Researcher: The target is a bacterial toxin of the RelE/ParE family, from a type II toxin-antitoxin system: MDEEQADDEKPLRFVGSSREALRDFPESARKDAGIELYMVQKGEQPTDFKYMKSVGSGVYEIRVRGEDSDQYRVMYIAKHDEAVFVLHAFQKTSQETEQKDIDLARDRLKAVEEHVRQEQRAR

The starting binder is a nanobody, numbered sequentially along its chain: DVQLVESGGGLVQPGGSLRLSCAASESISSRNAMAWYRQGPGEQRELVAVILYKGGTYYADSVKGRFTISRDNAKNMVYLLMSNLRPEDTAVYYCNRRRLPPWGQGTQVTVSS

Backbone model:
Amino acid sequence: MDEEQADDEKPLRFVGSSREALRDFPESARKDAGIELYMVQKGEQPTDFKYMKSVGSGVYEIRVRGEDSDQYRVMYIAKHDEAVFVLHAFQKTSQETEQKDIDLARDRLKAVEEHVRQEQRAR
Amino acid sequence: DVQLVESGGGLVQPGGSLRLSCAASESISSRNAMAWYRQGPGEQRELVAVILYKGGTYYADSVKGRFTISRDNAKNMVYLLMSNLRPEDTAVYYCNRRRLPPWGQGTQVTVSS
């Protein structure tokens, strides 16, 4: 009965209000984003993604389409062994990612990297 | 440009089983997750099951324990084994690379006494 899930699955952690932001997606986009994050947790490549050099090293953006061609984005970093960290989730309302979304993701990335440094010191 | 052809649907009584097949017209070489969707009369298309390239699976709550998705990457095939079928499983079933156009014609599954 103690049989753990045999799957090699990295935990998922939400930074700041990113969980709430993801929950605010329309139902179909929320489910699709969750499955794409599940792929990342399993070490597989998402269906449609972009490297986000402007946010930082190792940061990627999952791109999810809604039923009405609405565009949604989930920014994450998965290079740390501890977890896949979700930095930001948002609806894209223009062709370029707005600076506010980049800045928020950068702030949250700093928090993740400080957390990881502190965990490394405590070991 | 990838064409997906669903087959294996039909009329089946409640409690019965069917196996659906999805053939791709060319190799799904990008290591994509594949999915089955269904659309009942007057309803929106809904996700049924997902299979990852490496074999991990995800199922809608309404089909857990009754449906099994599988794939054969060498043959470019995806399958859906449906067991203990119920009238509410009646729908056109589609396979797809995670909601990306184009959609195939689908295969009709009808569960009726």
């Amino acid at each position: 009965m103690d049989e753990e899930q045999a799957d090699d699955e990295k935990p998922l952690r939400f930074v700041g209000s990113s969980r709430e932001a993801l929950r605010d997606f329309p139902e179909s986009a929320r489910k699709d984003a969750g499955i794409e994050l599940y792929m990342v947790q399993k070490g597989e490549q998402p269906t449609d993604f972009k490297y986000m050099k402007s946010v930082g090293s190792g940061v990627y953006e999952i791109r999810v389409r809604g039923e009405d061609s609405d565009q949604y984005r989930v920014m994450y970093i998965a290079k740390h062994d501890e977890a896949v960290f979700v930095l930001h989730a948002f609806q894209k309302t223009s062709q370029e990612t707005e600076q506010k979304d980049i800045d928020l993701a950068r702030d949250r990335l700093k928090a993740v990297e400080e957390h990881v440094r502190q965990e490394q010191r405590a070991r | 440009d990838v064409q997906l052809v669903e087959s294996g649907g039909g009329l089946v009584q409640p409690g019965g089983s069917l196996r659906l097949s999805c053939a791709a017209s060319e190799s799904i070489s990008s290591r994509n997750a594949m999915a089955w969707y269904r659309q009942g009369p007057g309803e929106q298309r809904e996700l049924v099951a997902v299979i990852l390239y490496k074999g991990g699976t995800y199922y809608a709550d309404s089909v857990k324990g009754r449906f099994t998705i599988s794939r054969d990457n060498a043959k470019n095939m995806v399958y859906l084994l449906m067991s203990n079928l119920r009238p509410e499983d009646t729908a056109v079933y589609y396979c797809n690379r995670r909601r990306l156009p184009p959609w195939g014609q689908g295969t009709q599954v009808t569960v009726s006494s």

How does it sit?

Modeller: It lies against a target helix and the following loop. In CDR2, L52 touches the target's Y38, M39, K42 and E44, while the backbones of Y53 and K54 hydrogen-bond to that E44. The binder's V50 and Y58 meet target I35, and its A33 meets M39. In CDR3, R98 and R99 pair with acidic target residues. All structures and outcomes here come from computation, not measurement.

Researcher: What does R to S at position 98 do? The arginine forms salt bridges with target D32 and E36 and lies against I35 and M39.

Modeller: It is predicted to be harmful, and no reliable binding arrangement emerges. Serine is probably too short to cover that stretch of helix.

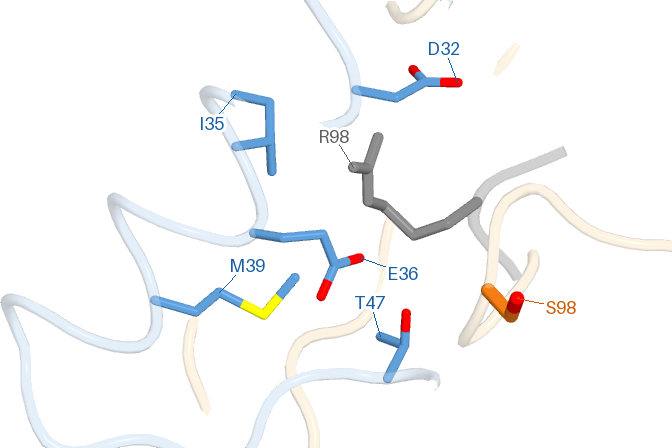
R to S at position 98 near target D32, I35, E36 and M39, with the old side chain gray, the new one orange and target residues blue. Throughout, dashed lines are the polar contacts of just the one model drawn; the text counts only contacts that most of the models share.

Researcher: And L to H at position 52, where leucine touches target Y38, M39, K42 and E44?

Modeller: This design underperforms in silico, with its placement uncertain. A polar ring may suit the greasy surface around target M39 less well.

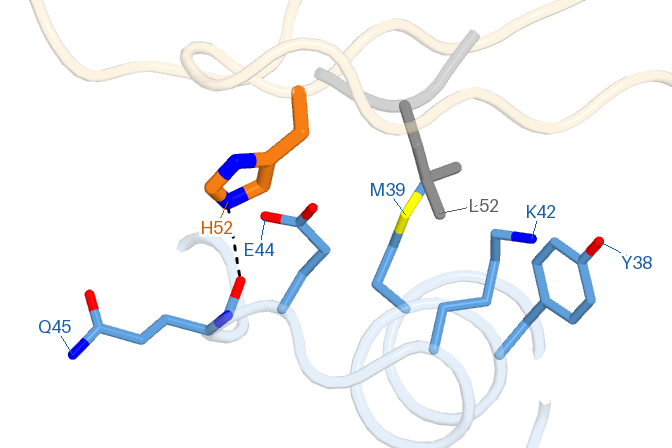
L to H at position 52, with target Y38, M39, K42 and E44.

Researcher: What about G to S at position 56? This CDR2 glycine only grazes target Y38.

Modeller: The replacement is predicted to be helpful, and this design becomes the parent sequence. Serine rests against that tyrosine, plausibly filling space that glycine leaves empty.

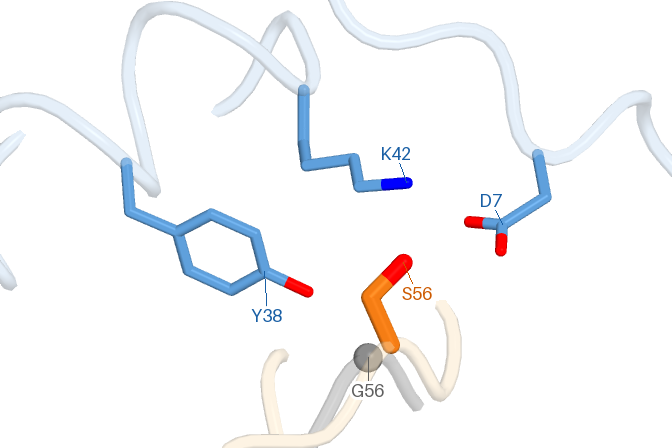
G to S at position 56, with target Y38 and K42.

Researcher: Take A to V at position 33, L to E at position 52 and R to G at position 98 together. All the old residues touch target M39.

Modeller: The combination is expected to reduce affinity sharply, and the nanobody cannot be placed dependably. Lost nonpolar cover and a new charge near target E44 are possible causes, but the replacements cannot be judged separately.

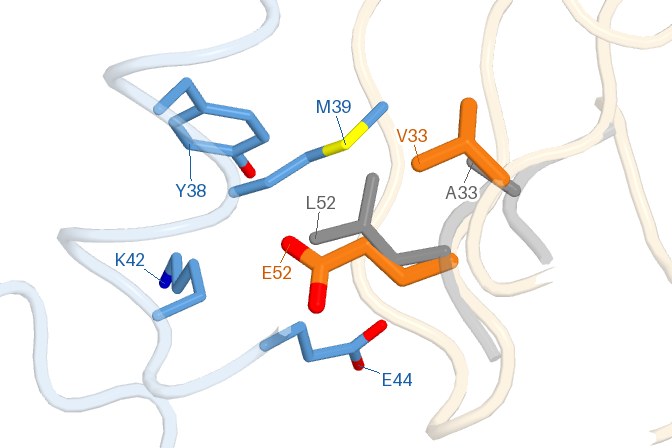
L to E at position 52 and A to V at position 33, laid onto the earlier pose, with target Y38, M39, K42 and E44.

Researcher: How does L to F at position 52 fare, given leucine's contacts with both target helix and loop?

Modeller: It underperforms in silico. The binder shifts, with phenylalanine meeting target I35, E36, M39 and E44. CDR2 gains hydrogen bonds to the loop, but binder A33 and R98 lose M39, and R98 also loses I35. Those losses may outweigh the gains.

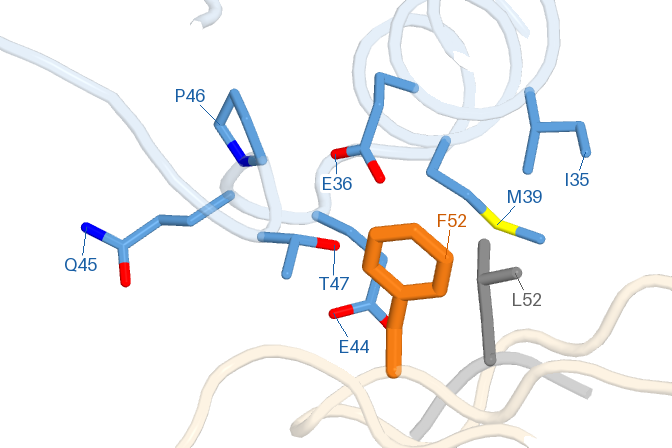
L to F at position 52, with target I35, E36, M39 and E44.

Researcher: Consider K to R at position 54. The lysine lies against target E44 and bonds to it through its backbone.

Modeller: That is predicted to be harmless, with no real gain, so the parent sequence stays. The backbone bond survives, though the close packing does not. Another long, positive side chain seems an adequate substitute.

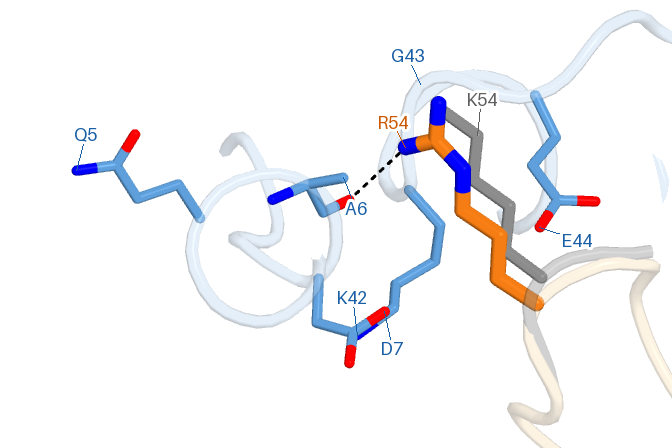
K to R at position 54, with target K42, G43 and E44.

Researcher: What about L to V at position 52, K to N at position 54 and R to N at position 99? The leucine and lysine contact target E44, and the arginine pairs with D32 and E67.

Modeller: Together they are predicted to be very harmful, leaving no credible model of the complex. Removing positive charges opposite acidic residues may contribute, as may the shorter side chain at 52.

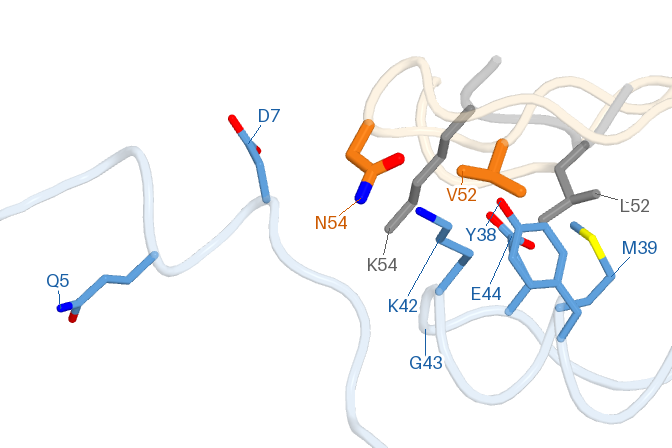
L to V at position 52 and K to N at position 54, with target Y38, M39, K42 and E44.

Researcher: And L to Q at position 52, replacing the leucine beside target Y38 and M39?

Modeller: A large loss of affinity is expected, and the docking is uncertain. Glutamine is similar in size, so its polar amide is the likelier problem.

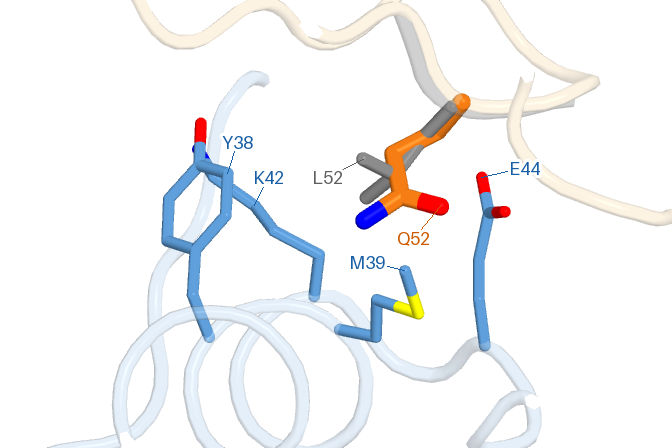
L to Q at position 52, laid onto the earlier pose, with target Y38, M39, K42 and E44.

Researcher: What does K to N at position 54 do alone, at the lysine touching target E44?

Modeller: It underperforms badly in silico, without a trustworthy placement. Since arginine is tolerated, length, positive charge or both probably matter beside that glutamate.

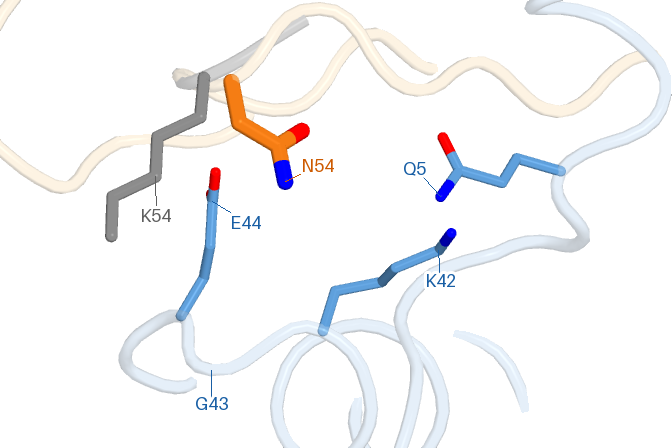
K to N at position 54, with target K42, G43 and E44.

Researcher: How about L to K at position 52? The leucine's neighbours include target M39, K42 and E44.

Modeller: This is predicted to be very harmful, and no convincing complex forms. Any attraction to target E44 presumably fails to offset putting a charge against M39 and near K42.

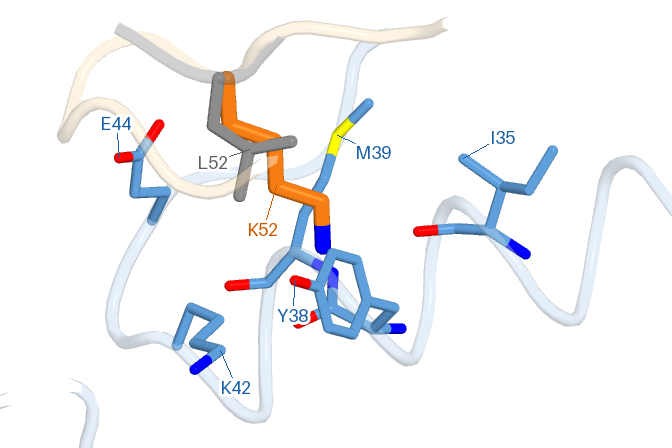
L to K at position 52, laid onto the earlier pose, with target Y38, M39, K42 and E44.

Researcher: Take R to F at position 98. In the parent sequence, arginine pairs with target D32 and E36 and touches I35, M39 and T47.

Modeller: It is expected to enhance affinity greatly, and this design is the new parent sequence. The ring lies against target D32, I35, E36 and M39. Meanwhile binder R99 gains a salt bridge to E36 and a hydrogen bond to the backbone of target R63. The ring probably covers the helix better while its neighbour supplies the charge.

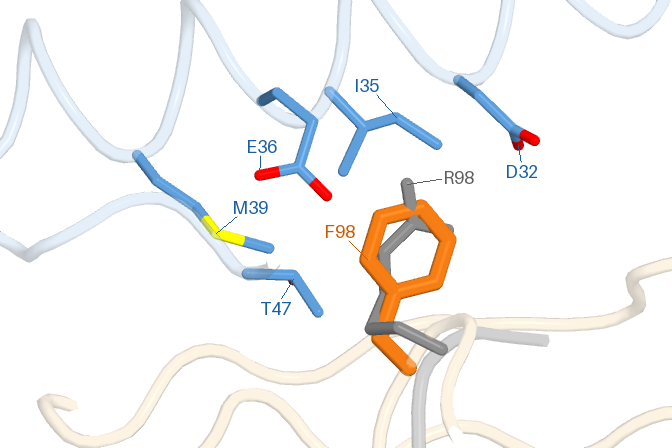
R to F at position 98, with target D32, I35, E36 and M39.

Researcher: And L to W at position 52, where leucine still touches target Y38, M39, K42 and E44?

Modeller: The design underperforms severely in silico. Tryptophan meets target I35, M39 and E44, but binder A33 and V50 lose their helix contacts and Y53 loses its bond to E44. The bulky ring appears to push its neighbours off the target.

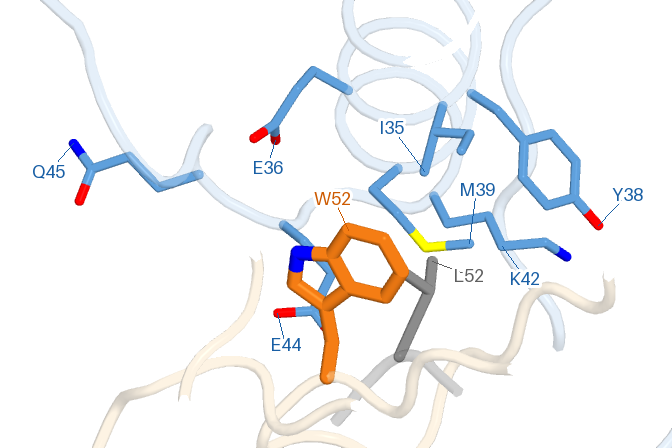
L to W at position 52, with target I35, Y38, M39 and E44.

Researcher: Consider S to A at position 29, L to F at position 52 and G to F at position 55. The leucine spans helix and loop, while the other two make no consistent target contact.

Modeller: The set is predicted to be helpful and becomes the parent sequence. The binder shifts, so that F52 touches target M39, E44 and T47, while A29 stays uninvolved. The backbones of binder F55 and S56 bond to target E44, K54 bonds to the G43 backbone, and Y53 reaches T47. Some helix contacts go, but a firmer grip on the loop may compensate. No single replacement earns the credit, and F52 alone underperforms in an earlier parent sequence, so context appears to matter.

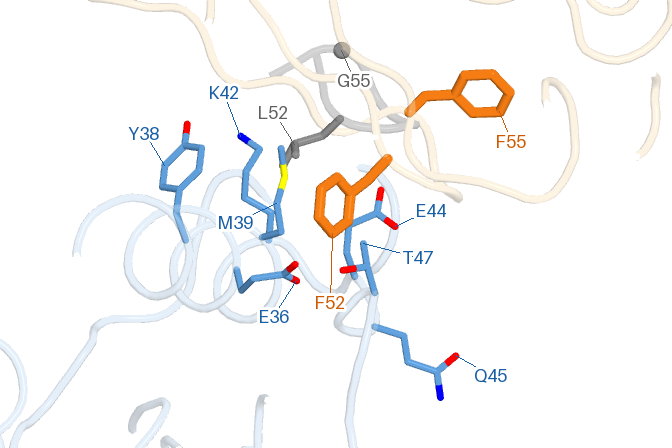
L to F at position 52 and G to F at position 55, with target M39, E44 and T47.

Researcher: What about A to S at position 33, F to L at position 52 and S to V at position 56? Alanine brushes target T47, phenylalanine touches M39, E44 and T47, and serine hydrogen-bonds to E44.

Modeller: They are expected to reduce affinity greatly, and the binder's position becomes unclear. Valine lacks serine's hydroxyl and leucine may underfill the shifted interface, but neither effect is isolated.

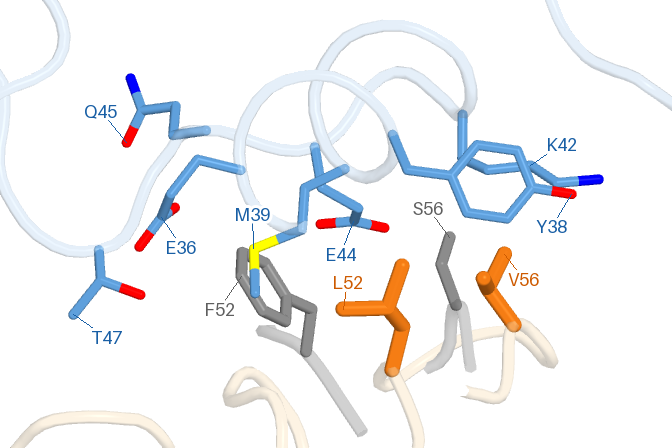
F to L at position 52 and S to V at position 56, with target M39, K42, E44 and T47.

Researcher: And K to S at position 54? The lysine now engages both G43 and E44 of the target.

Modeller: It is predicted to be very harmful. Serine bonds to target E44 through backbone and side chain, yet binder Y53 and F55 lose their bonds to that residue, and Y53 loses T47. A long, positive side chain may help hold the whole CDR2 loop in register.

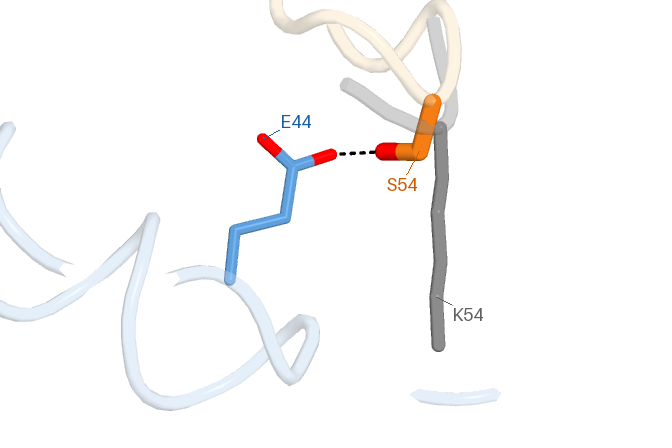
K to S at position 54, with the old binder laid onto the new pose and target E44 shown.

Researcher: Take Y to L at position 53, S to A at position 56 and Y to V at position 58. They contact, respectively, target E44 and T47, K42 and E44, and I35 and Y38.

Modeller: This design underperforms in silico. Binder L53 keeps its backbone bond and V58 its helix contacts, but A56 retains only target K42. The pose moves, taking F52 toward the helix and breaking F55's bond to target E44. A looser hold on the loop is the likely cost, though the responsible replacement is unclear.

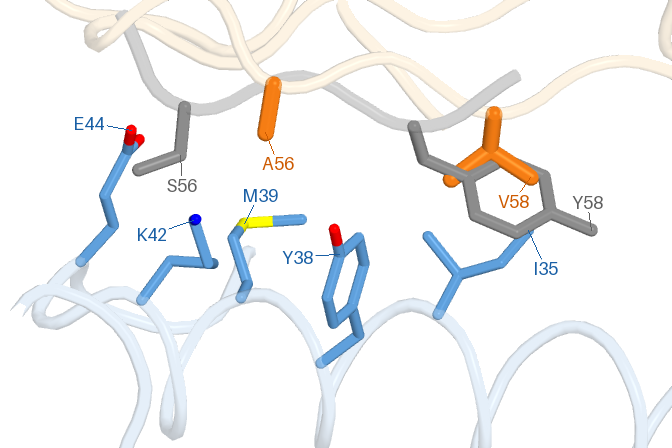
Y to V at position 58 and S to A at position 56, with target I35, Y38, K42 and E44.

Researcher: What does F to T at position 98 do, where the ring now rests on target I35?

Modeller: A steep drop in affinity is expected, with no dependable placement. Like serine, threonine is probably too small to cover the helix.

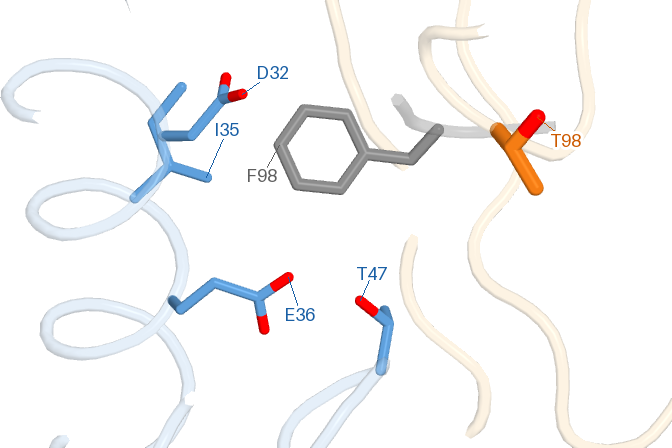
F to T at position 98, laid onto the earlier pose, with target D32, I35 and E36.

Researcher: And S to K at position 56? Serine touches target K42 and bonds to E44 through backbone and hydroxyl.

Modeller: It is predicted to be harmful. Lysine keeps both neighbours and the backbone bond but loses the side-chain bond. That loss, perhaps with repulsion from target K42, could explain it.

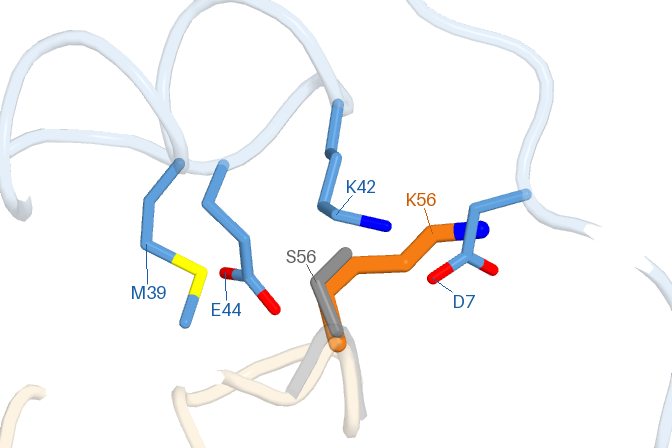
S to K at position 56, with target K42 and E44.

Researcher: How does F to L at position 98 fare, replacing the ring against target I35?

Modeller: It underperforms by a wide margin in silico. Leucine only skims target E36 and T47, and binder R99 loses its bond to the R63 backbone. Hydrophobicity alone seems insufficient without the ring's reach and breadth.

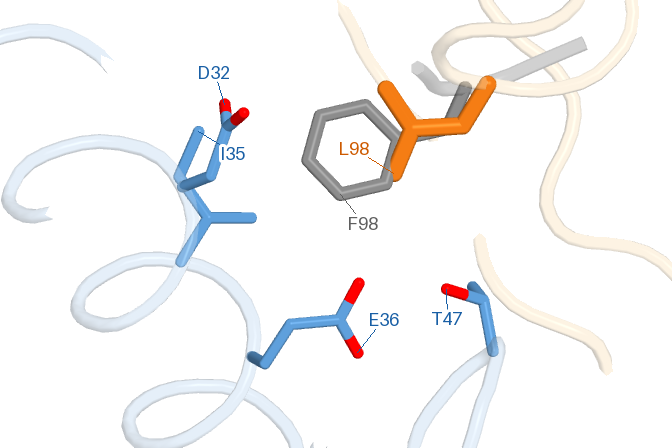
F to L at position 98, with target I35, E36 and T47.

Researcher: Which design is best overall?

Modeller: The one carrying A29, F52, F55, S56 and F98, which far outperforms the start in silico and has a confidently predicted interface: DVQLVESGGGLVQPGGSLRLSCAASESIASRNAMAWYRQGPGEQRELVAVIFYKFSTYYADSVKGRFTISRDNAKNMVYLLMSNLRPEDTAVYYCNRFRLPPWGQGTQVTVSS

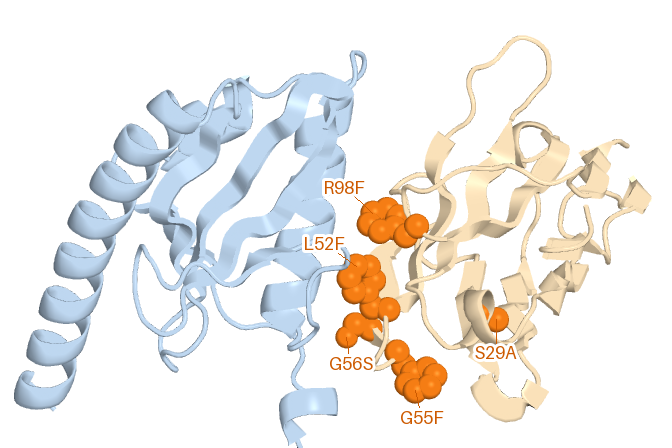
The final complex, with the target pale blue, the binder pale orange and side chains that differ from the start as orange spheres.

Researcher: What does this target want from a binder?

Modeller: The predictions favor a grip on both its helix and its loop. On the helix, they favor phenylalanine at binder position 98 against target I35, with Y58 covering I35 and Y38. Beside it, binder R99 pairs with target E36 and bonds to T47 and the R63 backbone.

On the loop, target E44 is the anchor, held by the backbone of binder residues 53 to 56. Position 54 favors a long, positive side chain, and 56 a small one with a hydroxyl. Position 52 favors a hydrophobe against target M39: leucine in the early pose, or phenylalanine in the shifted one that comes with A29 and F55.

The predictions argue against polar or charged residues and tryptophan at 52, short polar residues at 54, lysine at 56, and small residues or leucine at 98.